Substitutions in a minibinder against a Spirochaetota nucleotidyltransferase domain protein

The binder covers a largely helical surface on a nucleotidyltransferase domain-containing protein from a Spirochaetota bacterium. One target helix presents a run of aromatic and aliphatic side chains, bordered by charged residues, a short loop and a stretch of strand. The 74-residue minibinder meets this surface with its second and third helices.

Target sequence: MNKEQLVTTLKQFFNEHAQQWNVTMAFLYGSWAHGMQRNDSDIDIAIMMKINDPDEIFDSVNSITLSLTDLLHREVNVLYIDDDISKPMLHYNAIVKGEVVYFDDFTHYVDVVLKAIGQMEDFSVFGLTWQKQIAEQNLKDLRNA

Starting binder: MEEEEIELIEALIRKLNGERAEAVEKLFKNFRAYSEENPESRREAAKEFLKALKDYFGDDFPDYEEEYKEALED

Computed backbone of the complex, before any changes:
Amino acid sequence: MNKEQLVTTLKQFFNEHAQQWNVTMAFLYGSWAHGMQRNDSDIDIAIMMKINDPDEIFDSVNSITLSLTDLLHREVNVLYIDDDISKPMLHYNAIVKGEVVYFDDFTHYVDVVLKAIGQMEDFSVFGLTWQKQIAEQNLKDLRNA
Amino acid sequence: MEEEEIELIEALIRKLNGERAEAVEKLFKNFRAYSEENPESRREAAKEFLKALKDYFGDDFPDYEEEYKEALED
Repeated sequence: MNKEQLVTTLKQFFNEHAQQWNVTMAFLYGSWAHGMQRNDSDIDIAIMMKINDPDEIFDSVNSITLSLTDLLHREVNVLYIDDDISKPMLHYNAIVKGEVVYFDDFTHYVDVVLKAIGQMEDFSVFGLTWQKQIAEQNLKDLRNA
Repeated sequence: MEEEEIELIEALIRKLNGERAEAVEKLFKNFRAYSEENPESRREAAKEFLKALKDYFGDDFPDYEEEYKEALED
């Protein structure tokens, strides 16, 4: 399985099942999203949902993880992203740097991406040096590939 | 109509740098894919996409929009 096949499979999966779990958006991120995966790399998925109850969120995330693990025959990690995009770097890496595989509405997806940029920009006012160090490490990784 | 919106978005991307430019380019790529798969929704999606970009990037956007509108009025 290559990245293109994975993306197609994920799009089909969420188009068929997102509404039953109230999923509003889903993203492929991590090594698979950037074409840097190994054959045994974990598949990193992020989701947003229309659910506020933490217990319901936990149960839905577990069900999605099990369903995707069965479908993909690989270890799948599912990250829940809150509407406030409260972890700017982690969520930015999924929403903006990742690859979208599902959204309930295109305008909603645009708003989420712009919000993720805004949260990351607000974070960078207070953490600019740390953000710079991460960017420099990423550049080193690309140059040394 | 769609071409006008595309030209404005491309002008915005050229004014942006770094991560902002990359993010808007990815949004634009996904808009194109969405539009091909959903032609009946294309015009409304384009209007909302442009509106969201104007609302977020306001200061970077108005110069290109006004220039473009004036060119169309000839």

All structures and effects described here come from computation, and none from experiment. Each variant is compared with the baseline, the best design up to that point. Substitutions are always in the binder.

1. Following Y34M, how is the binder predicted to compare with the baseline in binding the target? It binds comparably. On the binder's second helix, Tyr34 rests against the target's Phe103 and Phe106, and methionine reaches both, so a flexible nonpolar chain seems able to stand in for the ring. A salt bridge from binder Glu19 to target Lys97 is lost. The starting design remains the baseline.

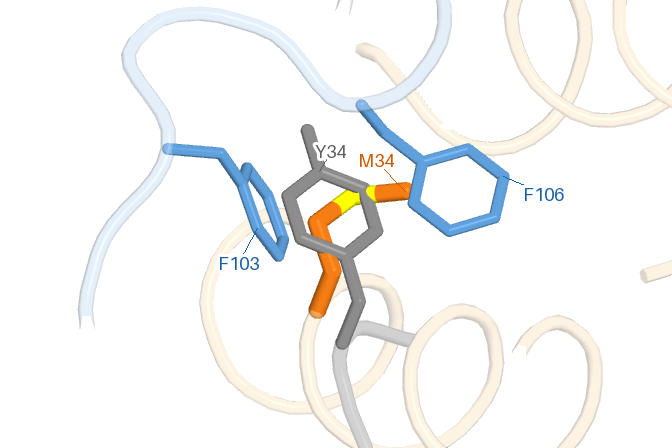
Y34M beside target Phe103 and Phe106, with the old side chain gray, the new one orange and the target's residues blue. Dashes in these pictures mark polar contacts in a single prediction; the text follows the consensus of the predictions, so the two can differ.

2. Is the F28M variant expected to bind less or more avidly than the baseline? More avidly. Neither phenylalanine nor methionine at this second-helix position keeps a steady contact with the target, although binder Leu53 now meets target Leu114. The effect may be indirect, perhaps through the way the binder's helices settle together. F28M is carried forward as the new baseline.

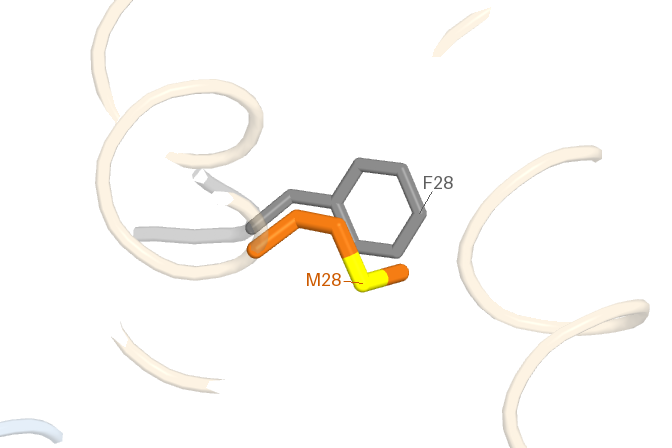
F28M, with no target residue near enough to be drawn.

3. Does A23M rate as positive, negative or null for predicted affinity? Null, most likely. Ala23, on the second helix, touches target Ile117, and methionine extends to Leu114 as well. Meanwhile, binder Glu22 and Lys26 lose their bonds to target Lys97, and binder Leu53 leaves Leu114. The gain and losses may offset each other, and the baseline stands.

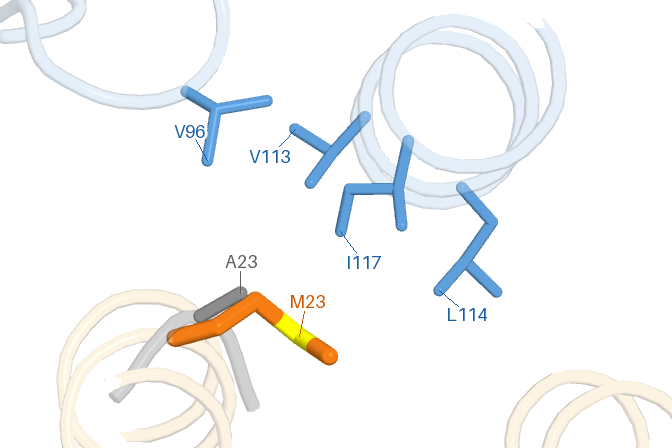
A23M among target Val96, Val113, Leu114 and Ile117.

4. After E48Q, how does modelled binding compare with the baseline? It is about the same. Glutamate and glutamine at this third-helix position both lie against target Thr107. They are similar in size and shape, which suggests that the contact does not depend on a negative charge. The substitution is not kept.

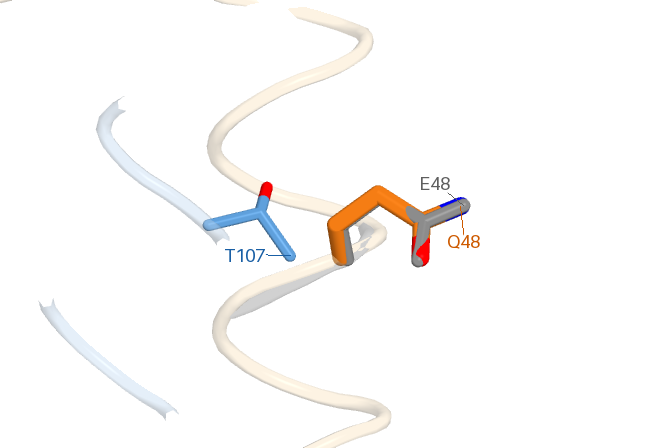
E48Q next to target Thr107.

5. Should we expect the A45W variant to bind less or more avidly than the baseline? About equally avidly. Ala45, on the third helix, only grazes target Phe106, whereas tryptophan lies against both Phe103 and Phe106. Binder Glu19 gains contact with target Tyr92, but binder Tyr34 loses Phe106 and binder Tyr56 loses some contact with target Gly118. The new ring may largely take over surface that was already covered. Ala45 stays.

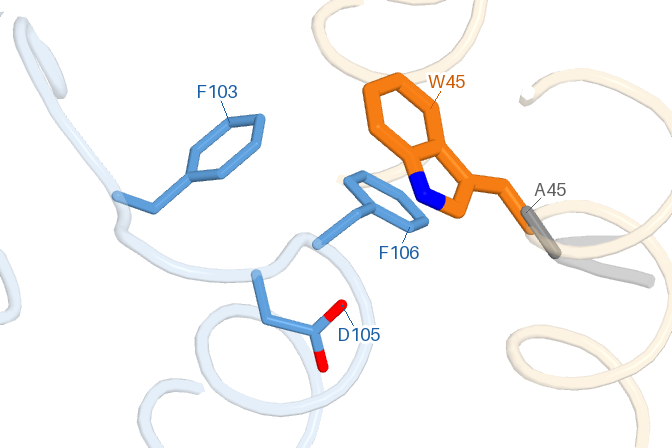
A45W with target Phe103, Asp105 and Phe106.

6. Is A52L positive, negative or null for computed affinity? Probably null. Ala52, on the third helix, sits at the edge of contact with target Val110, Asp111 and Leu114. Leucine fills in against Thr107, Val110 and Asp111, while binder Tyr56 and Phe57 pick up target Ile117 and Leu114, respectively. The added contact brings no clear benefit, possibly because some of it places a nonpolar group against polar ones. The baseline is unchanged.

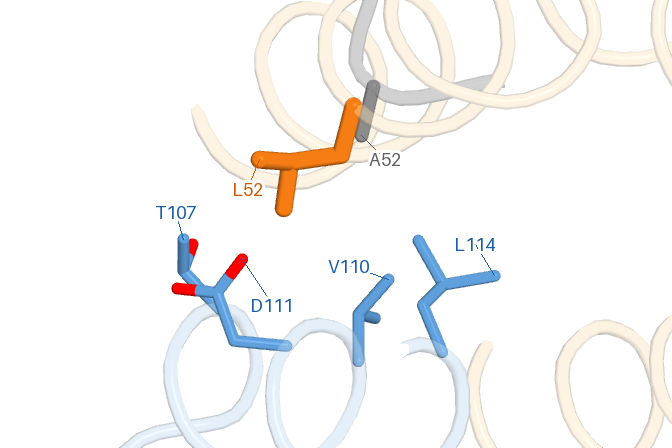
A52L near target Thr107, Val110, Asp111 and Leu114, with the old binder overlaid on the new pose.

7. With K26H, how is the binder predicted to fare against the baseline? It binds far worse. From the second helix, Lys26 hydrogen-bonds to the backbone of target Val96, Lys97 and Gly98. Histidine makes none of these bonds and only brushes Val96, Gly98 and Tyr109. The likely reason is that lysine's long chain delivers a charged amino group to backbone carbonyls, which a shorter, stiffer and mostly neutral ring cannot do. Lys26 is retained.

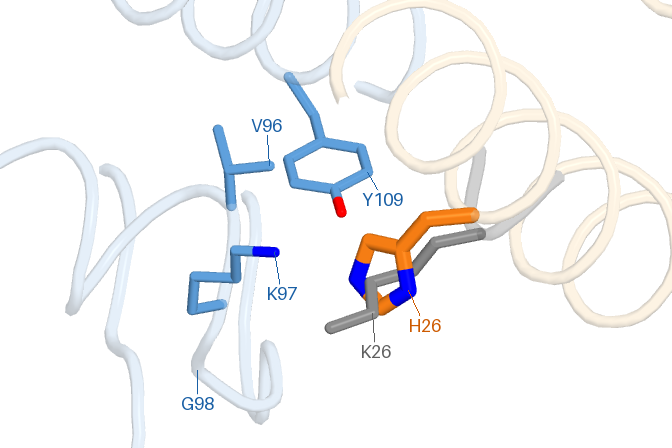
K26H beside target Val96, Lys97, Gly98 and Tyr109.

8. Does the K29A variant bind less or more avidly than the baseline in the prediction? About equally avidly. Lys29, on the second helix, makes only glancing contact with target Glu99, and alanine has no steady partner. Opposite charges that merely lie near each other appear to contribute little here, in contrast to the directed bonds of Lys26. The substitution is set aside.

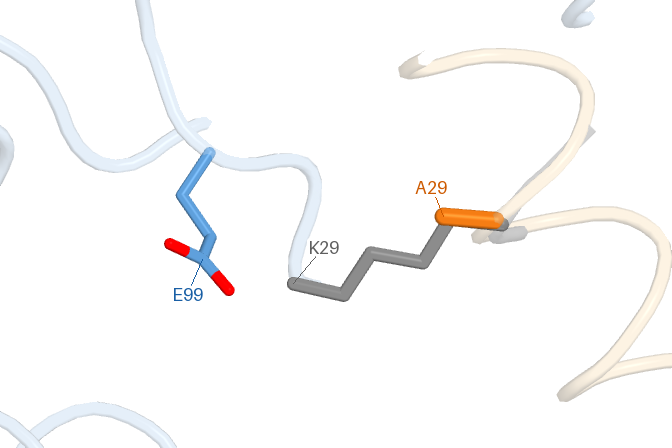
K29A near target Glu99.

9. How does Y34E rate for predicted affinity: positive, negative or null? Negative, most likely. Glutamate keeps tyrosine's contact with target Phe103 but loses Phe106, and a new hydrogen bond from binder Glu48 to target Thr107 does not make up the difference. Since methionine is tolerated here, the trouble is probably a shorter, charged side chain facing a nonpolar patch. Tyr34 stays.

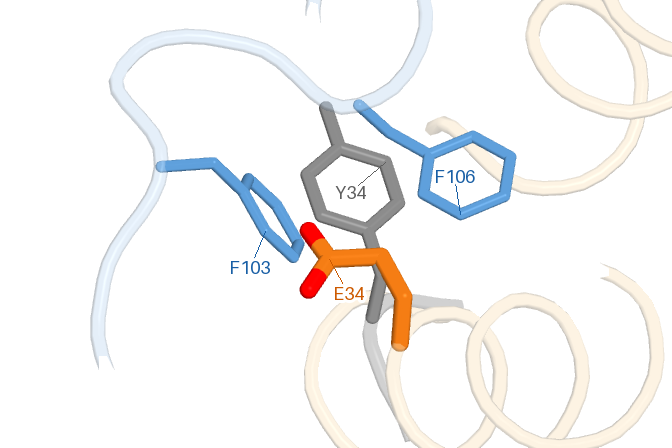
Y34E facing target Phe103 and Phe106.

10. Following Y56H, how does computed binding compare with the baseline? It is comparable. Tyr56, on the third helix, lies against target Leu114 and Gly118 and hydrogen-bonds to Glu121 and the Gly118 backbone. Histidine keeps only the Leu114 contact. Those hydrogen bonds therefore seem to add little, perhaps because water can satisfy the same groups. The baseline does not change.

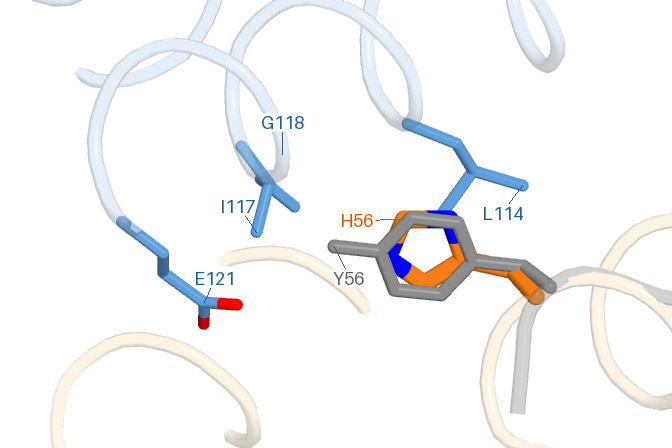
Y56H with target Leu114, Ile117, Gly118 and Glu121.

11. Now that the baseline carries F28M, is a Y34M variant predicted to bind less or more avidly? About equally avidly. Methionine again preserves tyrosine's contacts with target Phe103 and Phe106, and this time binder Glu19 gains contact with target Tyr92. The result supports the idea that covering these rings matters more than being aromatic. The substitution is not adopted.

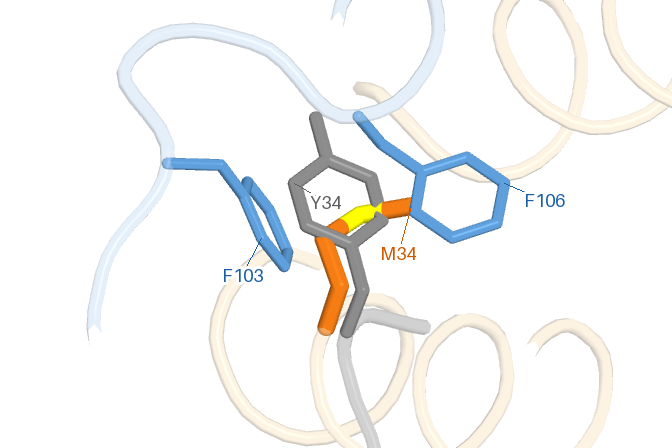
Y34M against target Phe103 and Phe106.

12. Would F31W be positive, negative or null for modelled affinity? Positive, most likely. Phe31, on the second helix, rests on target Phe106, and tryptophan has the same partner. Its broader ring may cover Phe106 more fully, though the contacts alone do not establish this. Binder Leu53 loses target Leu114, so that contact appears dispensable. F31W is carried forward, making F28M+F31W the baseline.

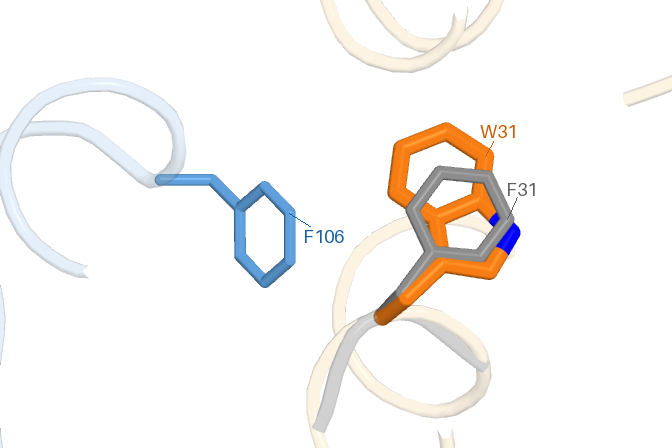
F31W beside target Phe106.

13. After F49Q, how is the binder expected to compare with the baseline? It binds much worse. Phe49, on the third helix, sits against target Phe106 and Val110. Glutamine still reaches both, but the binder shifts on the target, and binder Ala45 comes against Phe106. A polar amide is probably a poor replacement for a large hydrophobic ring here, even with the same neighbors. Phe49 is kept.

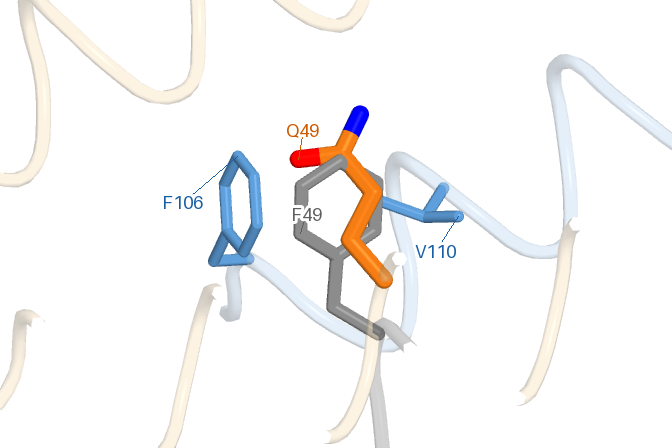
F49Q with target Phe106 and Val110.

14. Is the N30I variant predicted to bind less or more avidly than the baseline? Less avidly. Asn30, on the second helix, touches target Tyr109 and hydrogen-bonds to it. Isoleucine gives up that bond while contacting Val100, Phe103, Phe106 and Tyr109. Binder Ala45 and Leu53 gain target Phe106 and Leu114, respectively, but binder Lys26 loses its bond to the target's Lys97 backbone. The polar fit seems worth more than the added nonpolar contact, and Asn30 stays.

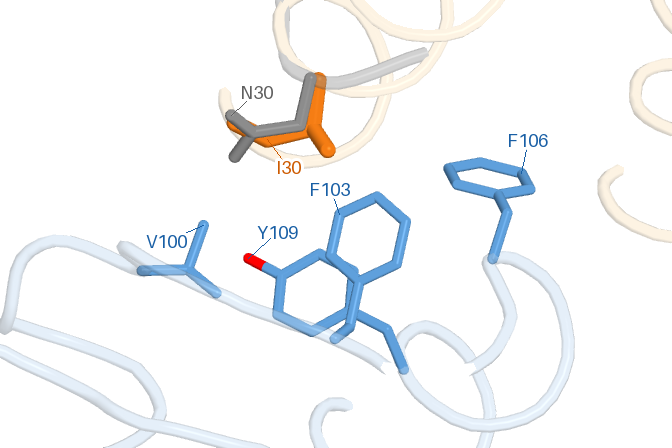
N30I among target Val100, Phe103, Phe106 and Tyr109.

15. Does L27D count as positive, negative or null for predicted affinity? Strongly negative, most likely. Leu27, on the second helix, nestles against target Tyr109, Val110 and Val113. With aspartate, the complex cannot be modelled reliably, so no new contacts can be described. Burying a short, charged side chain on this hydrophobic surface would plausibly be costly. The baseline stands.

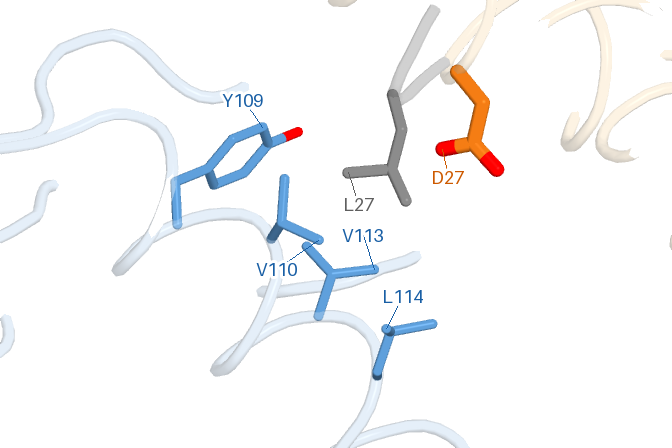
L27D near target Tyr109, Val110, Val113 and Leu114, with the variant overlaid on the earlier design's pose.

16. With L27W, how does predicted binding compare with the baseline? It is far worse. Leucine's fit against target Tyr109, Val110 and Val113 again gives way to an uncertain placement of the binder. Tryptophan is hydrophobic but much bulkier, so the two substitutions together suggest that this site needs both nonpolar character and roughly leucine's size. Leu27 is retained.

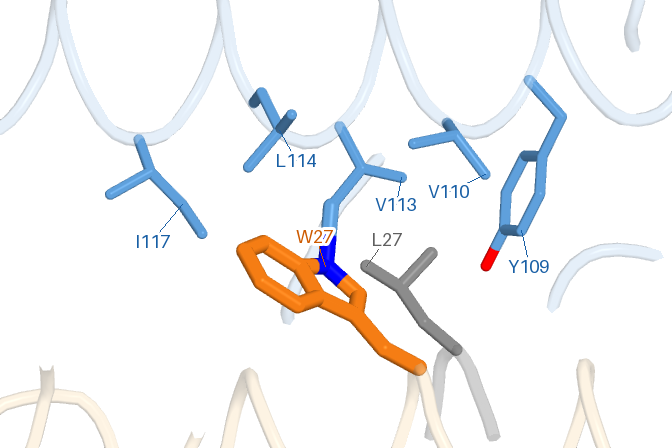
L27W with target Tyr109, Val110, Val113, Leu114 and Ile117.

17. Is the N30F variant expected to bind less or more avidly than the baseline? Much less avidly. Like isoleucine, phenylalanine contacts target Val100, Phe103, Phe106 and Tyr109, while the hydrogen bonds from position 30 to Tyr109 and from binder Lys26 to the target's Lys97 backbone disappear. Binder Arg20, Leu27 and Ala45 gain contact with target Glu121, Leu114 and Phe106, respectively, without rescuing it. The larger ring may add crowding to the loss of polar bonds. Asn30 stays.

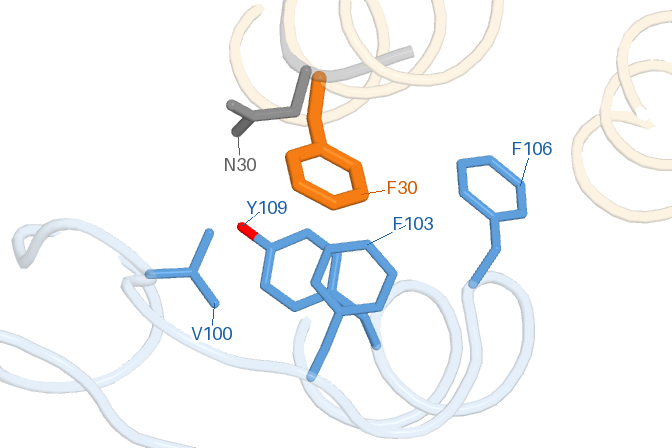
N30F among target Val100, Phe103, Phe106 and Tyr109, with the old binder overlaid on the new pose.

The best design overall is F28M+F31W. It is predicted to bind better than the starting design, and its interface is modelled with confidence.

Final binder: MEEEEIELIEALIRKLNGERAEAVEKLMKNWRAYSEENPESRREAAKEFLKALKDYFGDDFPDYEEEYKEALED

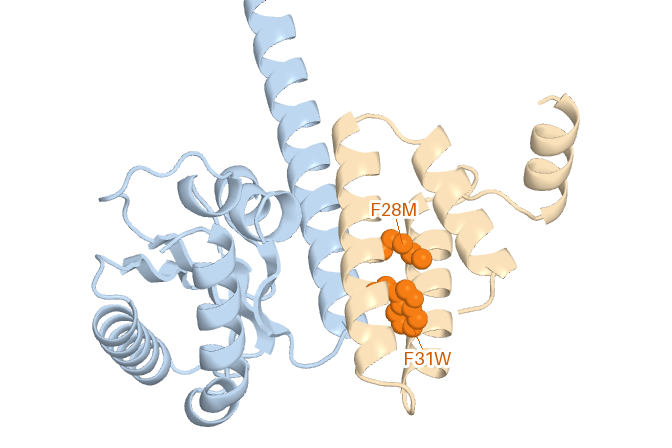
The whole final complex, with the target pale blue, the binder pale orange and the side chains that differ from the start as orange spheres.

The predictions favor a binder that fits closely over the target's hydrophobic stretch from Phe103 to Val113. That means leucine at binder position 27 against Tyr109, Val110 and Val113, phenylalanine at 49 against Phe106 and Val110, and tryptophan at 31 on Phe106. Tyrosine or methionine serves at 34, covering Phe103 and Phe106. Methionine is preferred to phenylalanine at 28, apparently for indirect reasons.

Beside this patch, the predictions favor specific polar partners: lysine at binder position 26 for the target backbone from Val96 to Gly98, and asparagine at 30 for Tyr109. Binder Glu19, Arg20 and Glu22 also bond to target Tyr92, Glu121 and Lys97, respectively, but are not tested directly. Positions 23, 29, 45, 48, 52 and 56 each accept the substitution tried, without clear gain.

The changes predicted to weaken binding, and so best avoided, are negative charge at 27 or 34, a polar amide at 49, excess bulk at 27, histidine at 26, and nonpolar replacements at 30. On this surface, matching each site's size and chemistry appears to count for more than adding contacts.